Interviewer: The target is a LacI family transcriptional regulator from Salmonella enterica I.

Target sequence: MDLTPTPLDMLVGFSHEKVGQATGEYLLSKGYRRPGLLWTADRRAAQRKQGLCSVLQRHAIHAVPQVDVPLPASLSLGRSGLSQLFDEGTFDVIVCSSDTLAQGAMMEAESRGCASRMI

Starting nanobody, numbered sequentially along the chain: QVQLVESGGRLVQTGGSLRLSCAASGDTSNIIIHGWFRQAPGKEREFVAAIRWRNSYRYYADSVAGRFTISRDNAKNTVALQMNSLKPEDTAIYYCAAGRSGVSSDDWAYWGQGTQVTVSS

Modelled complex:
């Protein structure tokens, strides 16, 4: 008998914060140390960002550059968001909360002739 | 070529408040982030708070979140740390720090000499 009182009780033990923590551990395992974040302003994405940043902070990456954009995500917000990030420093990886932002950011990077990595 | 000078550290009672200030001088055009670190006797220096110059994003260590507030005065090139609900474990030397453009965003290139904060029971 593998039942919980409700099916959702098992899913409540899973958190978007823990998904973000796994993302942070992945970035560190790949050797990335200078991430920039391009992020949507929804609650689930914010929980993932909190988890990601908590892992980075434990490894002395304390003040990760980031740009939050309003919903809905768009290619133009991806472009302008990456432009704002480049004013904040140099990066070895850009982490986007959505594929649409990532596509817009890649378009902006290509127009600048930048060799950036998107995840 | 950048000098950071902290001020405001003193003795306060538990539950009290204190405001630290950090003045930046010299060629500050490349500064992209300001922050505060602290070091208690016998402990490693730890991150406290930071603020980004261009977009004003603020960062806090978990141990101070909700009690401390970092702010800046754009016109004066100063950064302040408002510390409320102080506890004896907040006793430390507080250092202002700054990071510059063109390097890692976590590369704190400039440091002040520190200001002592002591919180008594």
């Amino acid at each position: 008998m593998d039942l919980t009182p409700t099916p959702l009780d098992m899913l409540v033990g899973f958190s978007h914060e823990k998904v973000g923590q796994a993302t942070g551990e992945y970035l560190l395992s790949k050797g990335y140390r200078r991430p920039g974040l391009l992020w949507t302003a929804d609650r689930r994405a914010a929980q993932r960002k909190q988890g990601l940043c908590s892992v980075l902070q434990r490894h002395a990456i304390h003040a990760v550059p980031q740009v939050d954009v309003p919903l809905p995500a768009s290619l133009s917000l991806g472009r302008s968001g990456l432009s704002q990030l480049f004013d904040e420093g140099t990066f070895d990886v850009i982490v986007c909360s959505s594929d649409t932002l990532a596509q817009g950011a890649m378009m902006e990077a290509e127009s600048r002739g930048c060799a950036s990595r998107m995840i | 070529q950048v000098q950071l000078v902290e001020s405001g550290g003193r003795l306060v009672q538990t539950g009290g408040s204190l405001r630290l200030s950090c003045a930046a001088s010299g060629d500050t055009s490349n500064i992209i982030i300001h922050g505060w670190f602290r070091q208690a006797p016998g402990k490693e220096r730890e991150f406290v708070a930071a603020i980004r110059w261009r977009n004003s994003y603020r960062y806090y260590a978990d141990s101070v979140a909700g009690r401390f507030t970092i702010s800046r005065d754009n016109a004066k090139n100063t950064v302040a740390l408002q510390m409320n609900s102080l506890k004896p474990e907040d006793t430390a030397i507080y250092y202002c720090a700054a990071g510059r453009s063109g390097v890692s965003s976590d590369d704190w290139a400039y440091w002040g000499q520190g200001t002592q904060v002591t919180v008594s029971s």

Designer: All the structures and binding outcomes here come from computation, not measurement.

Interviewer: The first mutant changes R to T at position 52, in the nanobody's CDR2. What happens?

Designer: Predicted binding is much weaker. R52 forms a salt bridge with target E88, lies against P65 and hydrogen-bonds to the A63 backbone. Threonine is short and uncharged, so it probably cannot span those partners, and no reliable pose emerges. The starting sequence remains the working design.

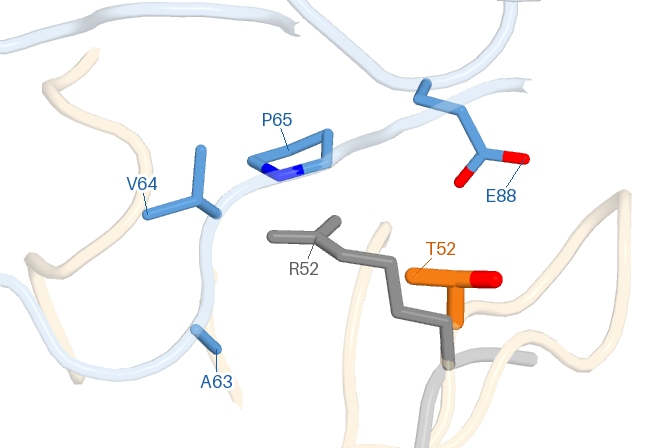
R to T at position 52 near target A63, P65 and E88, with the old side chain gray, the new one orange and the target's residues blue. These views use one predicted model apiece and draw its polar contacts as dashes; a bond that most other predictions lack is treated as absent in the text.

Interviewer: What about I to L at position 32, R to K at 54, Y to L at 59 and S to R at 104?

Designer: This mutant is far less likely to bind, by the model, which cannot place it with confidence. In the working design, R54 pairs with target D87, while Y59 rests on target A63 and V64 and hydrogen-bonds to the V64 backbone. Leucine has no hydroxyl for such a bond, though any of the four mutations could be responsible.

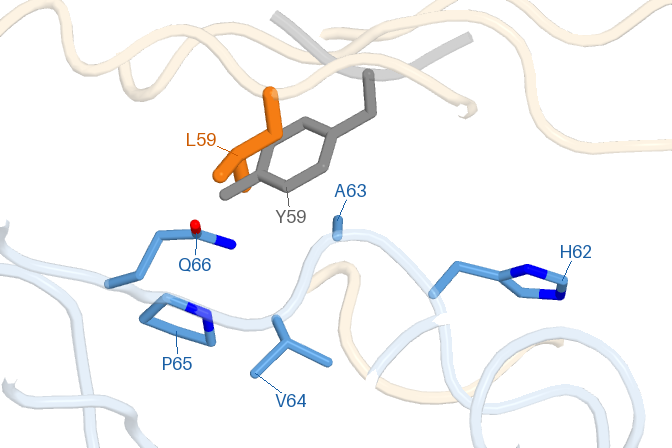
Y to L at position 59, beside target residues H62 through Q66.

Interviewer: Now CDR3: R to K at position 100, S to G at 101, V to G at 103 and S to D at 105.

Designer: Predicted binding is stronger, and this becomes the working design. V103 only grazed target T90, whereas G103 makes backbone-to-backbone hydrogen bonds with target H62 and A63. S105 lay on target P65; D105 instead hydrogen-bonds to the A60 backbone and to H62. K100 and G101 make only light contact. Glycine's flexibility may let the loop settle closer, but the four mutations share the credit.

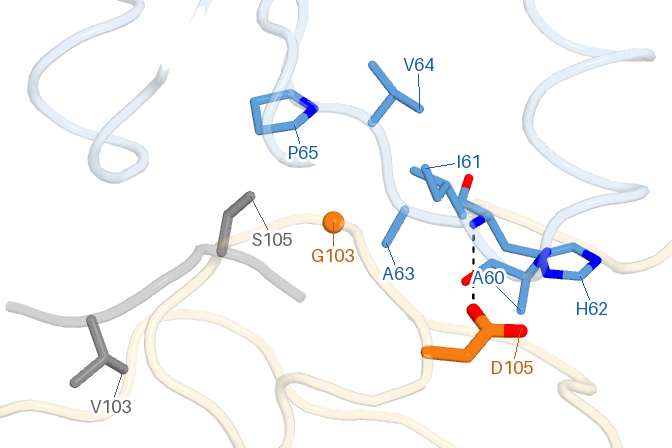
V to G at position 103 and S to D at 105 near target A60 through P65, with the old binder laid onto the new pose.

Interviewer: And R to K at position 52, alone?

Designer: Much weaker predicted binding, with no dependable pose. Lysine keeps the charge, but R52 now hydrogen-bonds to the backbones of both target A63 and E88, besides its salt bridge. I infer that arginine's broad head, with several hydrogen-bond donors, matters beyond its charge.

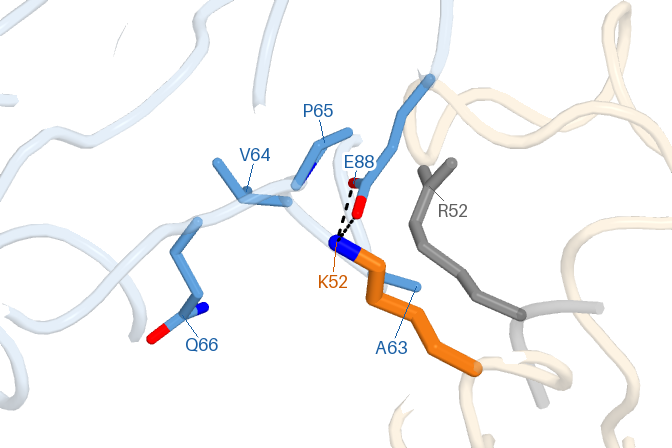
R to K at position 52, with target A63 through Q66 and E88.

Interviewer: Take N to G at position 30, S to G at 56 and G to T at 101.

Designer: The model rates it less likely to bind. Positions 30 and 56 have no stable target contact before or after. T101 gives up glycine's light touch on target P65 and E88, and the nanobody's R52 stops packing against E88. A shifted loop could explain that, but the cause isn't isolated.

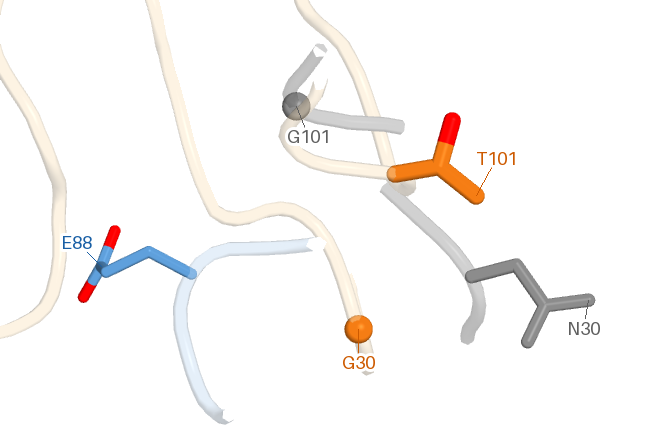
G to T at position 101 and N to G at 30, with target E88.

Interviewer: How about H to F at position 34, G to A at 99, G to L at 103 and S to T at 104?

Designer: Predicted binding falls sharply. L103 loses glycine's backbone bonds to target H62 and A63 and merely brushes R34, P65 and T90. The nanobody's I32 also loses its packing on target E88. F34 and A99 make no lasting contact, and T104 very little, so I suspect leucine's bulk displaces the loop.

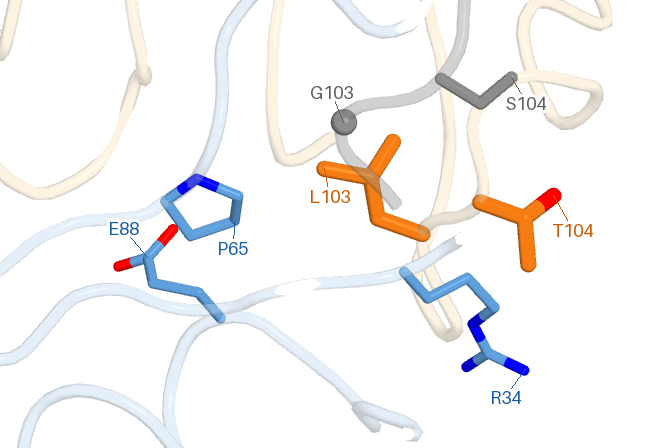
G to L at position 103 and S to T at 104 near target R34, P65 and E88, with the old binder laid onto the new pose.

Interviewer: Next is R to Y at position 52, N to D at 55, S to N at 104 and D to R at 105.

Designer: It is much less likely to bind, by the model, and has no trustworthy pose. Two well-connected residues go at once: R52, which spans target A63 and E88, and D105, which holds target A60 and H62. D55 may also bring an unwelcome negative charge near target E88.

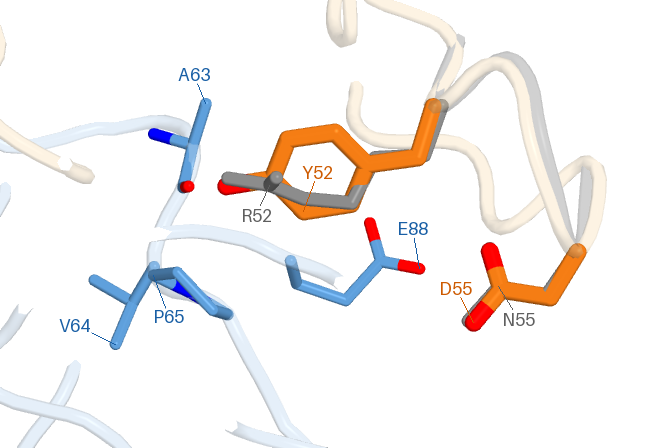
R to Y at position 52 and N to D at 55 near target A63, P65 and E88, with the mutant laid onto the earlier design's pose.

Interviewer: What does S to W at position 104 do?

Designer: It makes predicted binding far weaker, leaving the pose uncertain. S104 only skims target R33, A60 and I61, but light contact need not mean spare room. Tryptophan probably cannot fit between the neighbors that anchor CDR3.

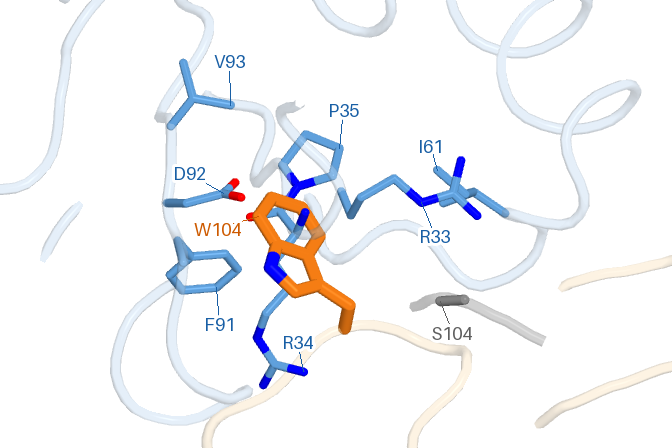
S to W at position 104 near target R33, R34 and I61, with the mutant laid onto the earlier design's pose.

Interviewer: Consider R to N at position 54, N to Y at 55, S to M at 104 and D to W at 107.

Designer: Here the predicted binding is much weaker, and the model finds no convincing placement. The mutations remove D107, which forms a salt bridge with target R34, and R54, which contacts target D87. They also enlarge two lightly touching residues. Lost charge pairing and crowding are both plausible.

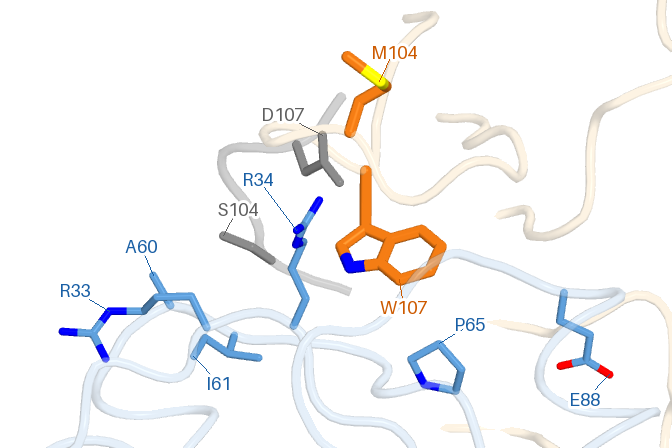
D to W at position 107 and S to M at 104, with target R33, R34, A60 and I61.

Interviewer: And Y to R at position 57, in CDR2?

Designer: Stronger predicted binding, so the working design takes R57. Like tyrosine, it packs against target Q66 and hydrogen-bonds to it, but it adds a salt bridge with target D68. That apparently outweighs the nearby positive charge of target K49 and the loss of the nanobody's R52 packing on E88.

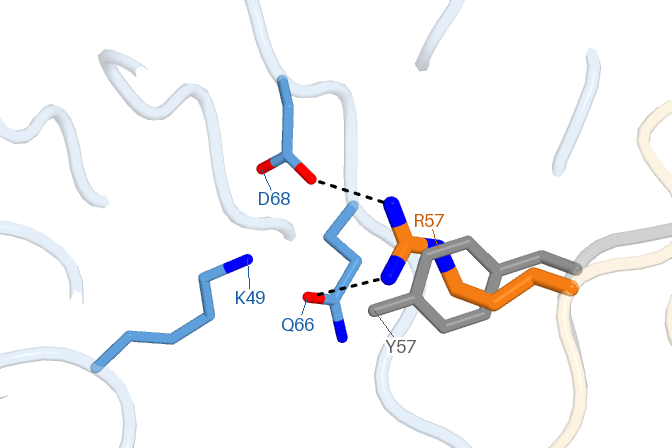
Y to R at position 57, among target K49, Q66 and D68.

Interviewer: What of I to L at position 33, R to F at 57, D to N at 105 and D to A at 106?

Designer: The model finds this far less likely to bind. F57 still lies on target Q66 but loses the hydrogen bond and the D68 salt bridge. N105 lacks aspartate's bonds to target A60 and H62, and the nanobody's G103 lets go of target A63. A106 hardly makes contact, and L33's new packing on A63 evidently doesn't compensate.

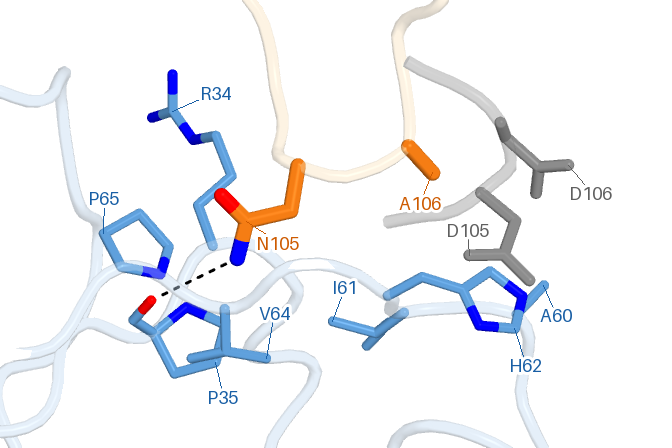
D to N at position 105 and D to A at 106 near target R34, A60 and H62, with the old binder laid onto the new pose.

Interviewer: Then W to F at position 108?

Designer: Predicted binding is essentially unchanged, and the working design keeps tryptophan. Neither ring has a steady contact with the target. Elsewhere, the nanobody's R52 and G102 gain contacts with target E88, while D105 loses its bond to the target H62 backbone.

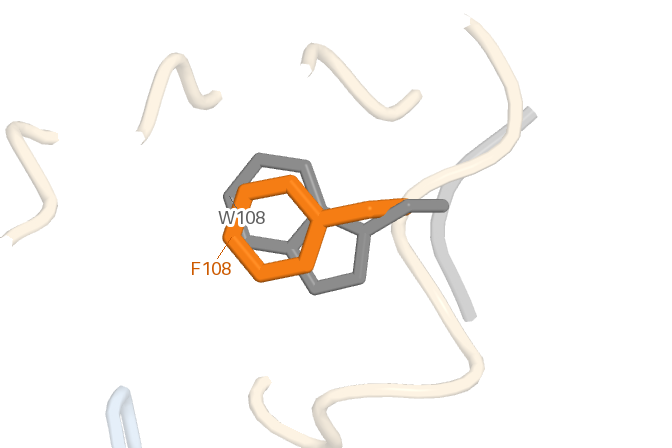
W to F at position 108, with no target residue close enough to draw.

Interviewer: Suppose we have A to Q at position 50, R to N at 57 and G to L at 103.

Designer: Predicted binding drops a long way, and no firm pose remains. Asparagine cannot replace R57's salt bridge with target D68. Leucine again occupies the spot where G103 bonds to target H62 and A63, and glutamine adds bulk near A63. Their separate effects are unknown.

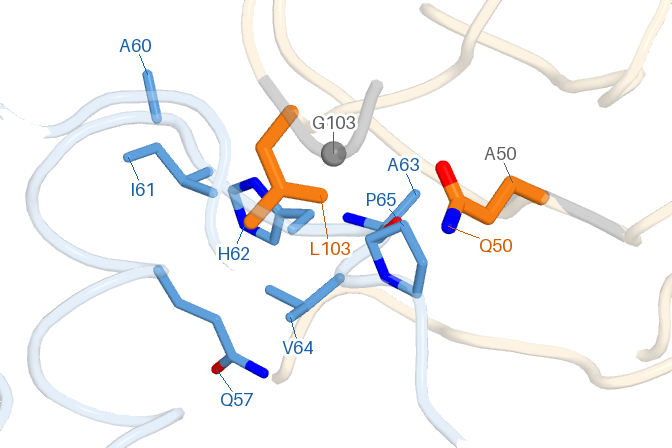
G to L at position 103 and A to Q at 50 near target Q57 and A60 through P65, with the mutant laid onto the earlier design's pose.

Interviewer: How do N to S at position 55, S to G at 56 and W to F at 108 fare together?

Designer: The mutant is more likely to bind, by the model, and becomes the working design. S55 hydrogen-bonds to target E88, which asparagine only brushed, and the nanobody's G101 and G102 gain backbone bonds to target T90. R52 regains packing on E88 but loses the salt bridge, while I32 and D105 also shed contacts. G56 and F108 have no steady target contact, and F108 alone was neutral. S55 is a plausible contributor, though G56 may help shape the loop.

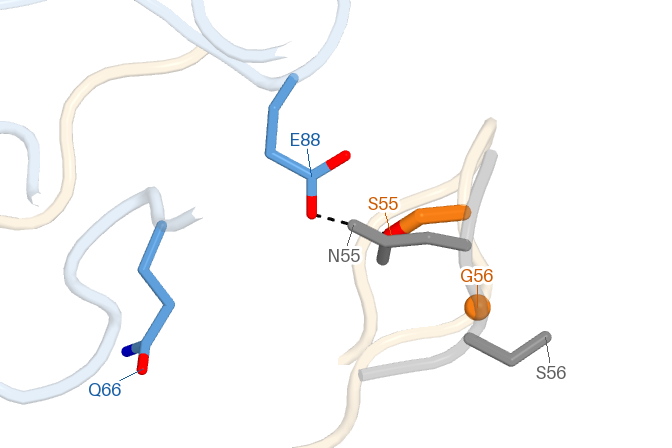
N to S at position 55 and S to G at 56, near target Q66 and E88.

Interviewer: What follows from R to Q at position 54, R to I at 57, G to S at 103 and D to T at 105?

Designer: Far weaker predicted binding. S103 keeps the backbone bonds to target H62 and A63, T105 keeps hydrogen bonds to A60 and H62, and position 54 touches only lightly either way. But I57 loses the salt bridge with target D68, and the nanobody's G101 and G102 release target T90. Those losses may explain it, even though R52 recovers its salt bridge.

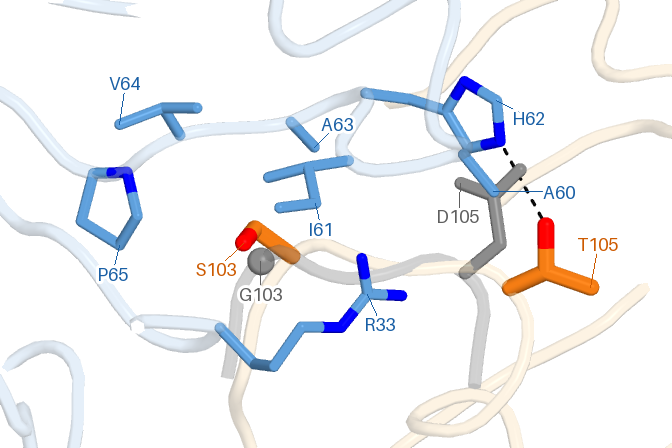
G to S at position 103 and D to T at 105, with target R33 and A60 through P65.

Interviewer: And R to K at position 52, G to D at 101, G to A at 103 and D to N at 107?

Designer: The model makes it much less likely to bind. K52 packs on target E88 without arginine's hydrogen bonds, and A103 loses the backbone pairing with target H62 and A63. D101 gains a salt bridge with target R34, but N107 gives one up, keeping a hydrogen bond. Lysine at 52 was already damaging alone, so the others' share is unclear.

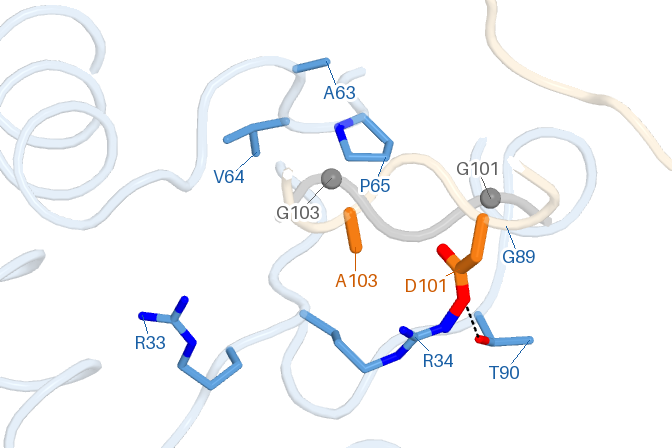
G to A at position 103 and G to D at 101, near target R34, A63, P65 and T90.

Interviewer: Which design is best overall?

Designer: The working design that gained S55, G56 and F108, on top of R57, K100, G101, G103 and D105. Its predicted binding is much stronger than the start's, with a confidently modelled interface.

Final sequence: QVQLVESGGRLVQTGGSLRLSCAASGDTSNIIIHGWFRQAPGKEREFVAAIRWRSGRRYYADSVAGRFTISRDNAKNTVALQMNSLKPEDTAIYYCAAGKGGGSDDDFAYWGQGTQVTVSS

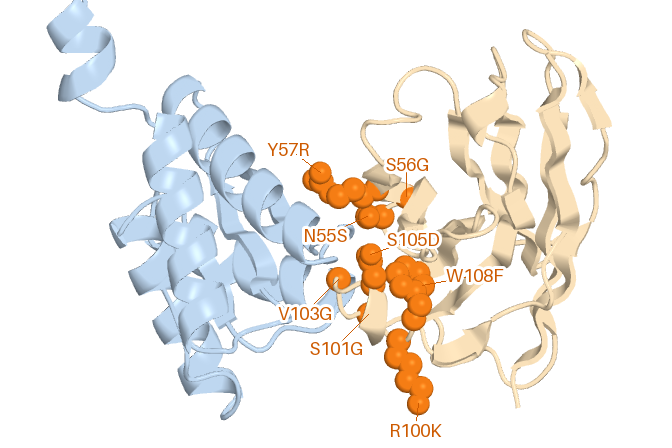
The whole final complex, target pale blue and binder pale orange, with side chains that differ from the start as orange spheres.

Interviewer: So what does this target want from a binder?

Designer: The predictions favor hydrogen bonds to the exposed backbone of target A60 through V64, with charge pairs around it. In CDR2, they favor arginine at 52 to span target A63 and E88, arginine at 57 for D68, a small polar residue at 55 for E88, and tyrosine at 59 along A63 and V64. Framework F47 covers target H62.

In CDR3, they favor glycines at 101 to 103, whose backbone meets target T90, H62 and A63, with aspartate at 105 for A60 and H62 and at 107 for R34. They argue against replacing R52, even with lysine, and against tryptophan at 104. Bulk at 103 and losing the charge at 57 also look unfavorable, although that evidence comes largely from combined mutations.